# Nanobody swaps against a Bradyrhizobium PAS domain

The target was a PAS domain-containing protein from Bradyrhizobium.

Target sequence: MVETPMTAIVRVDRNGAISHWNAAAEQLFGFTSLEAIGSALELIIPPPSHACHRDGFARYVESGISTLPETVVAVGRHKNGQPVRFQISTRAVLDELGAIAGVEGLMRAD

Starting nanobody, numbered sequentially along the chain: QVQLQESGGGLVQAGGSLRLSCAASGTTLRDIPMGWYRQAPGKQREWVAGILSPSFIDYADFVKGRFTISRDNAKNTVFLQMNSLKPEDTAVYYCNRMLVFGFDPPLPWGKGTQVTVSS

Predicted structure:
């Protein structure tokens, strides 16, 4: 029987705090859900890129508009400090009134 | 206004080498994770290599051991040294920022630089 890789699912609120982190995300980034949930998404962002990421995240949350293809290759930081390259699709998470309440990323190791 | 200019491409025989350059104007590349991408006719643009710092570098499997990415922040320039070139490396090569978790838009794309590898 061949095991299929699971999709990593990471969800953050409007402030970029992690609200969902599944088992595949634990495997991809090395942090357990206990370590990740409640932490800022910068947990998996290389420190020199924190300001750039924060600015891009804020723009996305404000507009909900992305000019990116449906799936793109992006880079993050593993718990051990090494780069993690992954394919990602992102979408806005909406509240009952249609306002952006957060962002969800679906990722696979590349 | 931000502009990226790729150069250094050309026609080379299989097994040869080329060094690509990506110069930026209108913005500093310092602290921006930068990548090289390539696009062959009829195919989607694909990631080749990425760099943030000397200790944060990664490569696509199909170029590992053959290509080396580097940057010179004083020249606001990123480089791609391509060795042991193969016909399948034939493409237009572009530079741009790497997406950090997929939220940042790309910088305006340059025209790219054509690399053609003959057998």

All structures and binding effects described here were computed, not measured.

## CDR1 and CDR2

The first mutant carried p.Arg30Lys in the nanobody's CDR1, where Arg30 had no steady contact with the target. It was a better predicted binder and became the reference. Lys30 kept the positive charge and made no lasting contact either, so the contacts did not explain the gain.

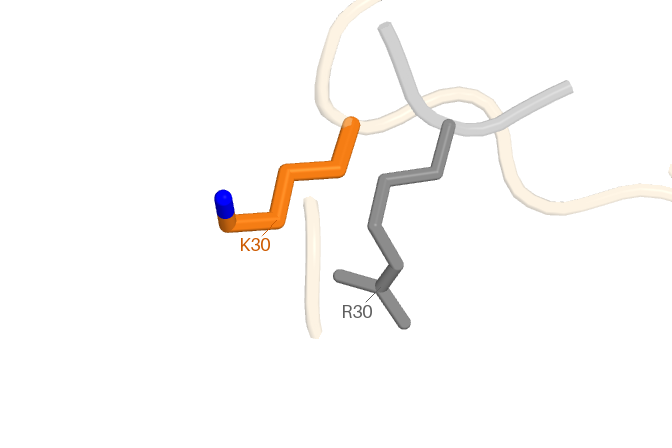
The site of p.Arg30Lys, with the old side chain in gray and the new in orange; target residues, blue in the close-ups, are too distant to appear here. Here and below, any dashes link polar atoms that lie close in one sampled model; the text follows the consensus of the predictions, so the two can differ.

In CDR2, p.Phe56Tyr added a hydroxyl to a ring that lay against the target's Pro46, Val75 and Pro83. Predicted binding was far weaker, and the swap was dropped. The complex could not be modelled reliably, but those nonpolar neighbors suggested a patch with little tolerance for a polar tip.

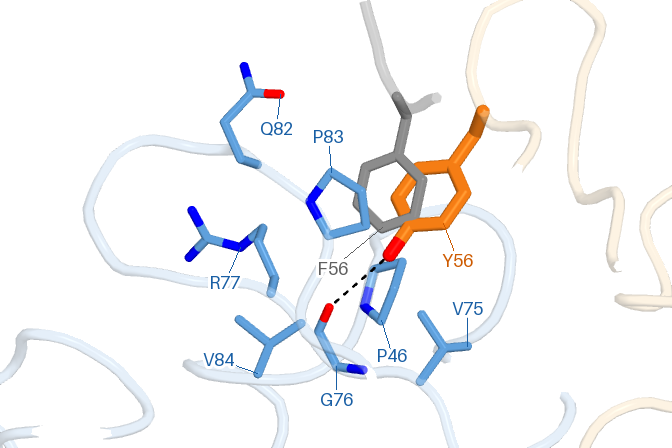
The p.Phe56Tyr swap beside target residues including Pro46, Val75, Arg77 and Pro83.

## CDR3 and the target's helical face

The swap p.Asp104Ile replaced a CDR3 carboxylate resting against the target's Cys52 with a branched hydrocarbon. It was computed to be strongly unfavorable and was discarded. There was no trustworthy placement to inspect, though the position may need a polar group, or the loop may not accommodate branching so near its backbone.

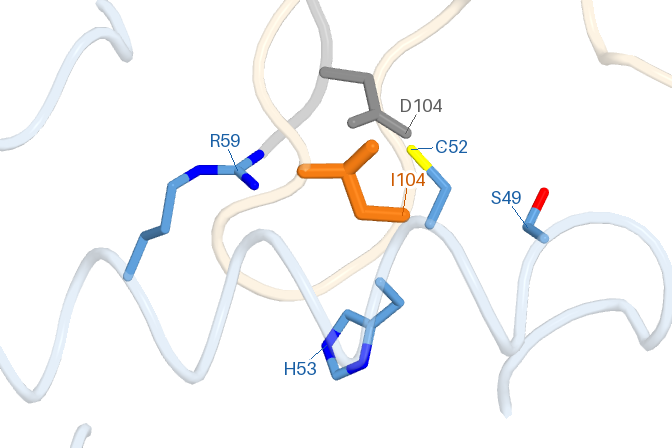
The p.Asp104Ile swap with the target's Ser49, Cys52, His53 and Arg59.

Next door, p.Phe103Arg changed a ring that nestled among the target's His53, Gly56, Phe57 and Tyr60. This mutant was a much poorer predicted binder, so Phe103 stayed. Its binding mode was uncertain. That largely aromatic stretch of helix probably favored a broad ring over a flexible, charged chain that is costly to bury.

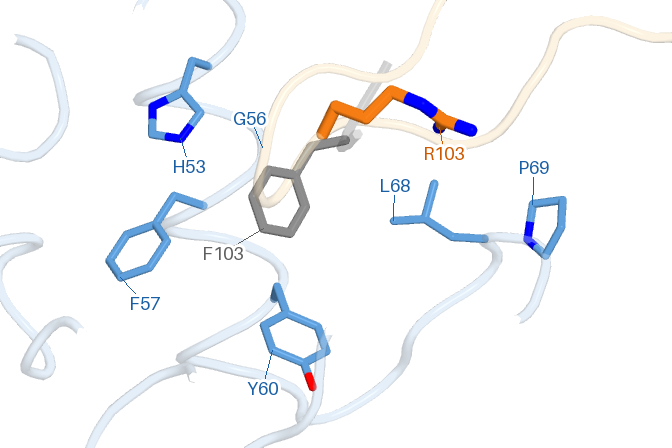
The p.Phe103Arg swap with target residues including His53, Gly56, Phe57 and Tyr60.

## The target's prolines and neighboring strands

Back in CDR2, p.Leu52Val shortened a side chain that spanned the target's Pro46 and Pro48. Predicted binding was essentially unchanged, and the reference stood. Val52 reached only Pro48, which the nanobody's Asp31 no longer touched, while its Asp104 gained a salt bridge to the target's Arg59. A smaller hydrophobic residue seemed sufficient here.

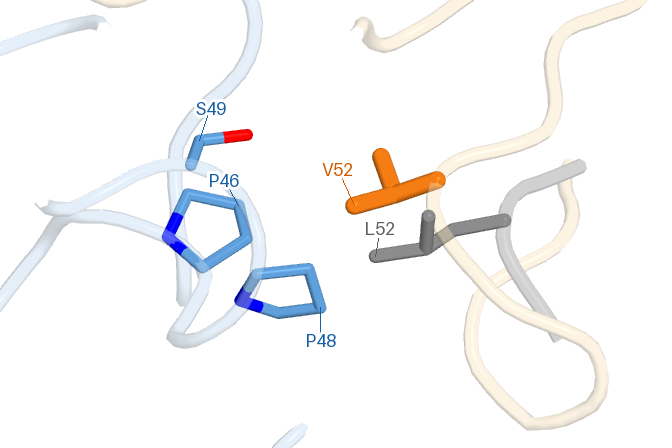
The p.Leu52Val swap near the target's Pro46, Pro48 and Ser49.

The CDR3 swap p.Met98Glu put an acid where methionine had leaned on the target's Val75. It was predicted to improve binding and joined Lys30 in the reference. Glu98 formed a salt bridge with the target's Arg85, and the bridge from the nanobody's Asp104 to Arg59 appeared too. Pairing with Arg85 was the likelier cause, since the Arg59 bridge had already turned up without a net benefit.

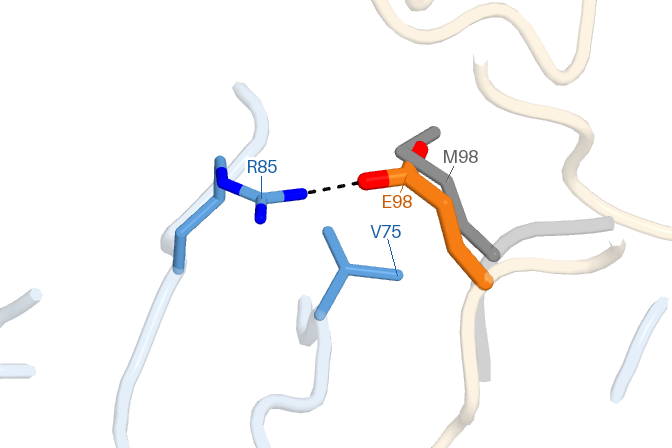
The p.Met98Glu swap with the target's Val75 and Arg85.

With p.Asp58Glu, a CDR2 acid that touched the target's Pro83 grew by one methylene. The change was computed to be unfavorable and was not kept. Glu58 still met Pro83 and also reached the target's Arg85, without forming a salt bridge. It may have crowded an arginine already paired with the nanobody's Glu98, but the contacts left the cause unclear.

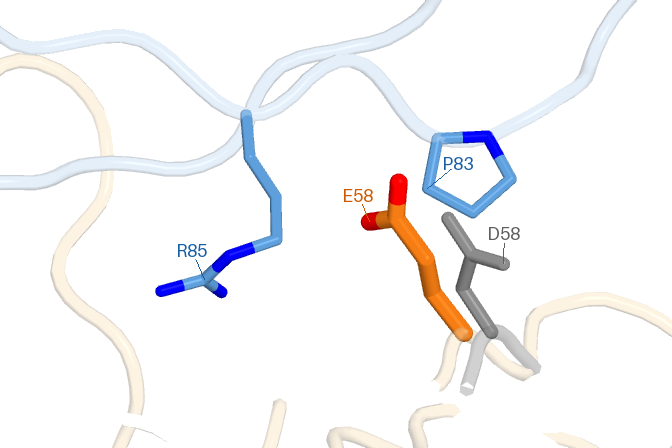
The p.Asp58Glu swap with the target's Pro83 and Arg85.

Position 56 changed again in p.Phe56Arg. In the current reference, its ring contacted the target's Pro46, Val75, Arg77 and Pro83. The swap was predicted to impair binding severely and was set aside. No dependable arrangement emerged. Like tyrosine, arginine brought a polar end to a mostly nonpolar patch, and Arg77 may also have repelled its charge.

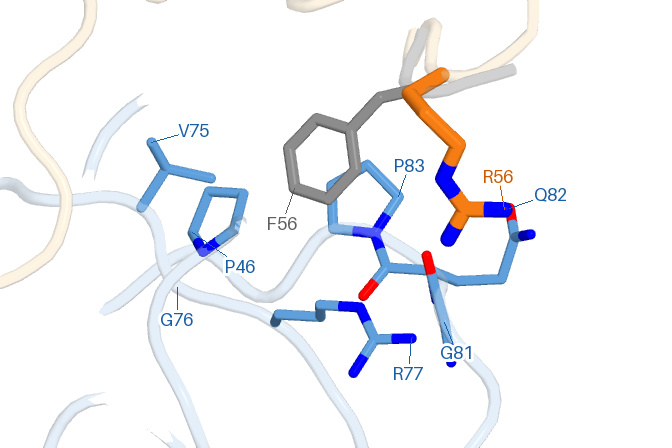
The p.Phe56Arg mutant laid onto the earlier design's pose, with target residues including Pro46, Val75, Arg77 and Pro83.

In CDR3, p.Leu99Arg altered a residue that touched the target's Leu68, Val72 and Ala74 and made a backbone hydrogen bond with Val75. The swap was computed to be neutral, and leucine remained. Arg99 lost Leu68 but kept the rest. Elsewhere, the nanobody's Phe56 picked up the target's Gln82, and Asp104 lost its bridge to Arg59. The tolerance probably arose because a backbone bond needs no particular side chain, and arginine's hydrocarbon stem can partly stand in for leucine.

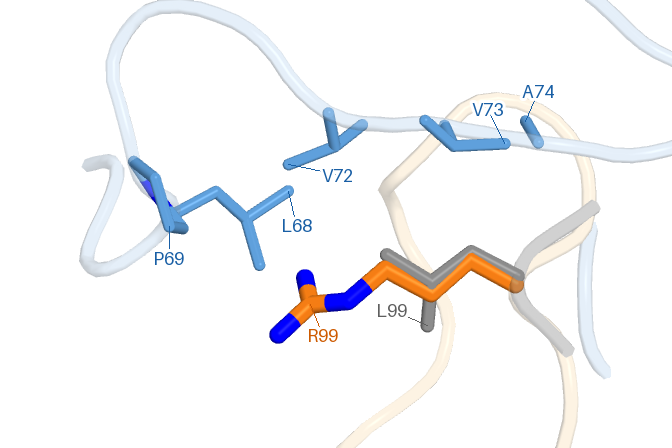
The p.Leu99Arg swap with target residues including Leu68, Val72 and Ala74.

## The hydrophobic pocket and its surroundings

The CDR3 swap p.Phe101Leu removed a ring surrounded by the target's Phe29, Ile44, Ile45, His53, Phe86, Ile88 and Met107. Predicted binding stayed about level, so the reference was retained. Leu101 gave up Phe29, Ile88 and Met107 but gained the target's Leu41 and a backbone hydrogen bond with Val75. The nanobody's Phe56 again reached Gln82. The pocket apparently accepted an aliphatic occupant, with new contacts perhaps offsetting those lost.

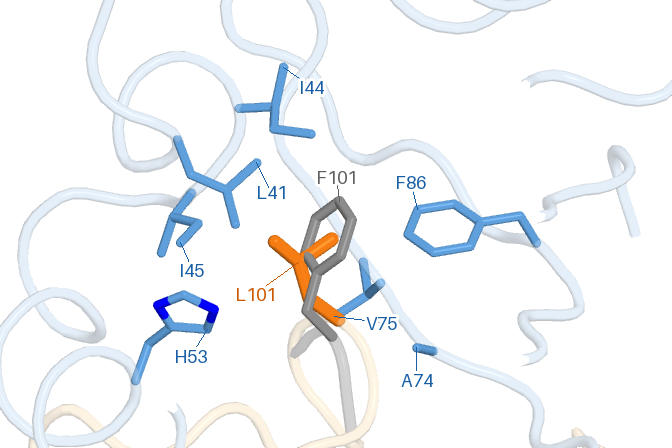
The p.Phe101Leu swap with target residues including Leu41, Ile44, Ile45, Val75 and Phe86.

In CDR2, p.Phe56Ala cut the ring that covered the target's Pro46, Val75, Arg77 and Pro83 down to a methyl group. The mutant was a poorer predicted binder and went no further. Ala56 touched only Pro83. The nanobody's Pro33 met Pro46, its Leu52 traded Pro48 for Val75 and Pro83, and its Asp104 lost the Arg59 bridge. Neighbors thus seemed to fill the gap only in part. Leaving this patch underfilled appeared less costly than giving it the polar end of tyrosine or arginine.

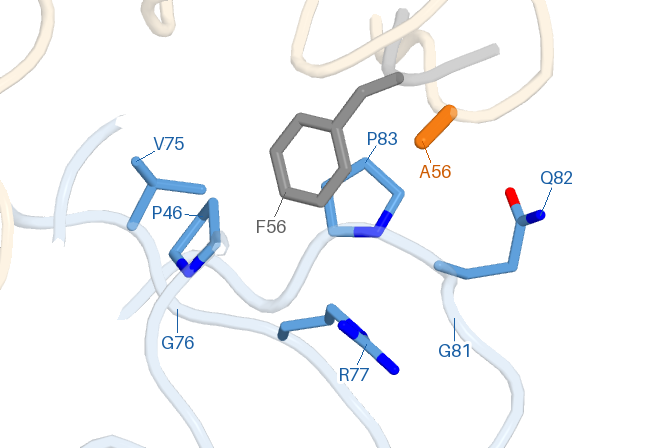
The p.Phe56Ala swap with target residues including Pro46, Val75, Arg77 and Pro83.

In CDR1, p.Pro33Ile replaced a proline that only grazed the target's Ser49. Predicted binding was stronger, and this mutant became the reference. Ile33 settled against the target's Val75, as did the nanobody's Glu98, while Val100 lost its contact with Ser49 and Asp104 its bridge to Arg59. The larger hydrophobic side chain probably covered Val75 better, though removing proline's backbone constraint could also have helped.

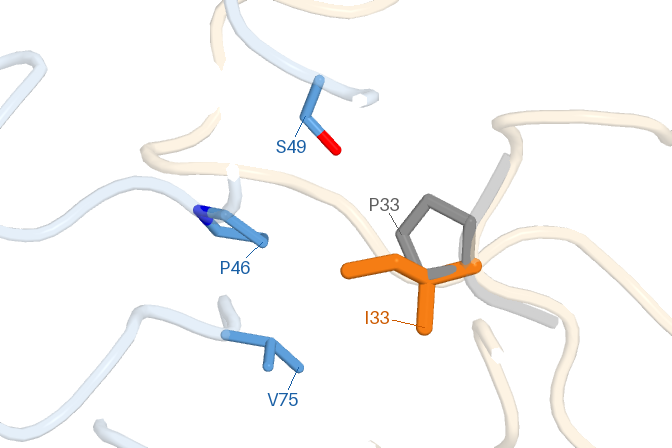
The p.Pro33Ile swap with the target's Pro46, Ser49 and Val75.

## CDR2 along the prolines

The swap p.Asp58Ser took the charge off the residue beside the target's Pro83. It made no appreciable difference to predicted binding and was not adopted. Ser58 kept the Pro83 contact. Taken with the glutamate mutant, this suggested that a short side chain mattered more here than a negative charge.

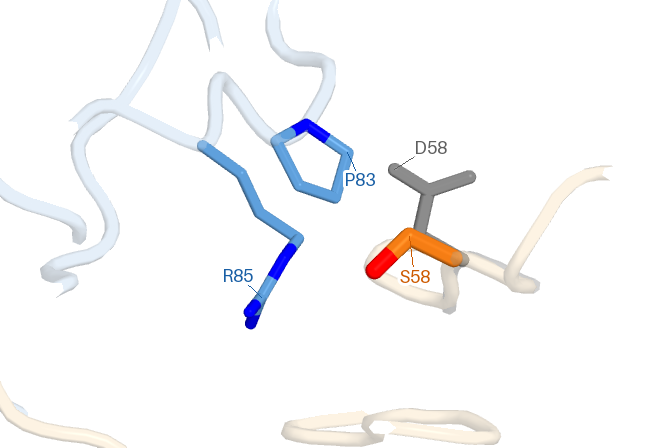
The p.Asp58Ser swap with the target's Pro83 and Arg85.

With p.Leu52Lys, a long, charged chain replaced the leucine lying across the target's Pro46 and Pro48. Predicted binding was much weaker, and leucine stayed. The model could not place this mutant with any certainty. Since valine had been tolerated, the likely problem was putting a charge against proline rings, which offer it no partner.

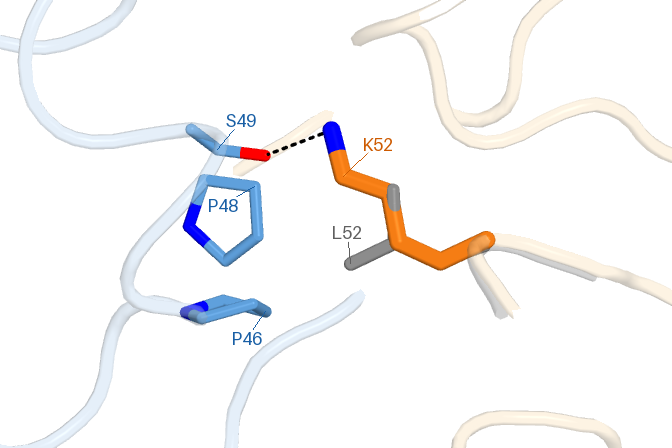
The p.Leu52Lys swap near the target's Pro46, Pro48 and Ser49.

## CDR3 along the helix

The swap p.Asp104Asn turned the acid, by now only brushing the target's Cys52, into an amide. The mutant was a comparable predicted binder and did not replace the reference. Asn104 hydrogen-bonded to the target's Arg59 and to the backbone of Cys52. The nanobody's Phe101 also gained a contact with Met107, and Phe103 one with Thr90. Set against isoleucine, this suggested that the site suited a small polar residue, charged or not.

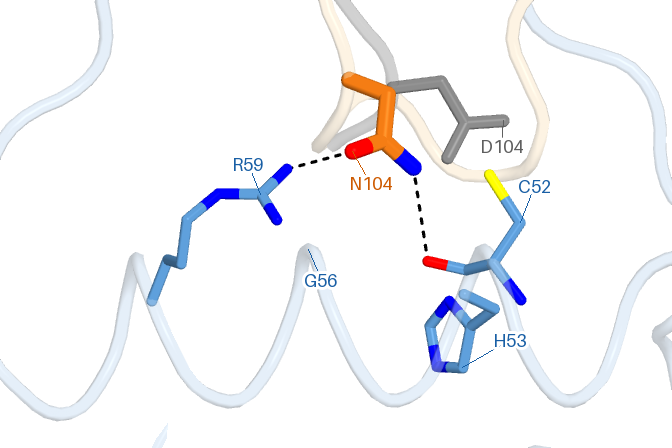
The p.Asp104Asn swap with the target's Cys52, His53, Gly56 and Arg59.

The swap p.Phe103Trp enlarged the ring seated against the target's His53, Gly56, Phe57 and Tyr60. It was computed to be roughly neutral, and phenylalanine was kept. Trp103 preserved all four contacts and added a hydrogen bond to His53. Unlike arginine, it supplied the aromatic surface this site seemed to need, although the extra bond brought no evident gain.

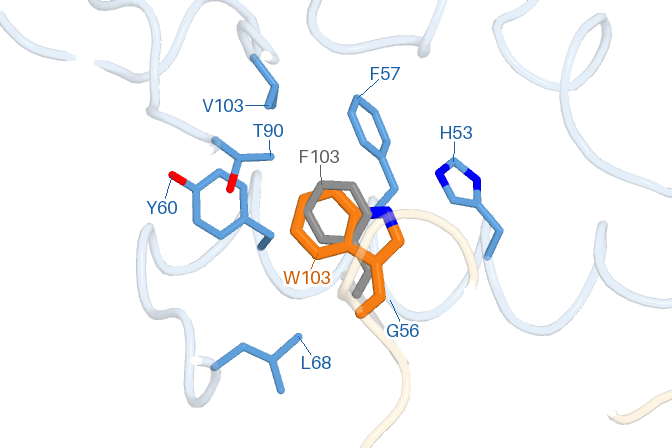
The p.Phe103Trp swap with target residues including His53, Gly56, Phe57 and Tyr60.

## What this target wants

The best design combined p.Arg30Lys, p.Met98Glu and p.Pro33Ile. It was a far better predicted binder than the starting nanobody, and its interface was modelled with confidence.

Final nanobody: QVQLQESGGGLVQAGGSLRLSCAASGTTLKDIIMGWYRQAPGKQREWVAGILSPSFIDYADFVKGRFTISRDNAKNTVFLQMNSLKPEDTAVYYCNRELVFGFDPPLPWGKGTQVTVSS

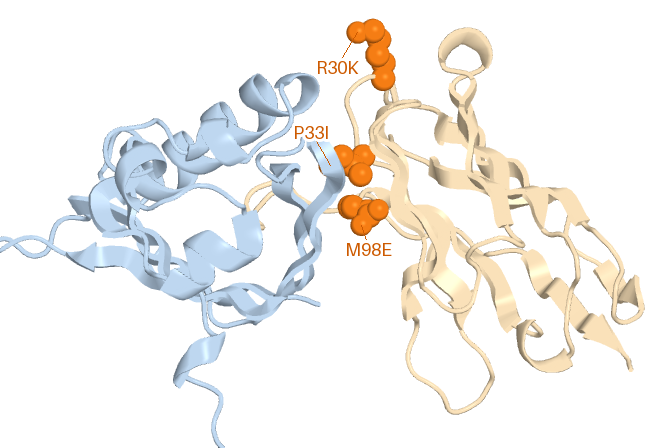
The final complex, with the target in pale blue, the nanobody in pale orange and the side chains that differ from the start as orange spheres.

The predictions favored a largely hydrophobic interface. In CDR3, that meant an aromatic ring at 103 against the target's His53, Phe57 and Tyr60, and phenylalanine or leucine at 101 in the pocket lined by Ile44, Ile45 and Phe86. In CDR2, it meant phenylalanine at 56 over Pro46, Val75 and Pro83, and leucine or valine at 52 beside Pro48.

The target's Val75 was a hub, met by the nanobody's Ile33 and by the backbone of residue 99, whose side chain could be leucine or arginine. Glutamate was favored at 98 to pair with the target's Arg85, which also touched the framework's Trp47. Short polar residues suited nanobody positions 58 and 104, and lysine was preferred at 30 for reasons the contacts did not reveal.

The predictions argued against positive charge at nanobody positions 52, 56 and 103, adding a hydroxyl to the ring at 56 or removing that ring, a longer acid at 58, and isoleucine at 104.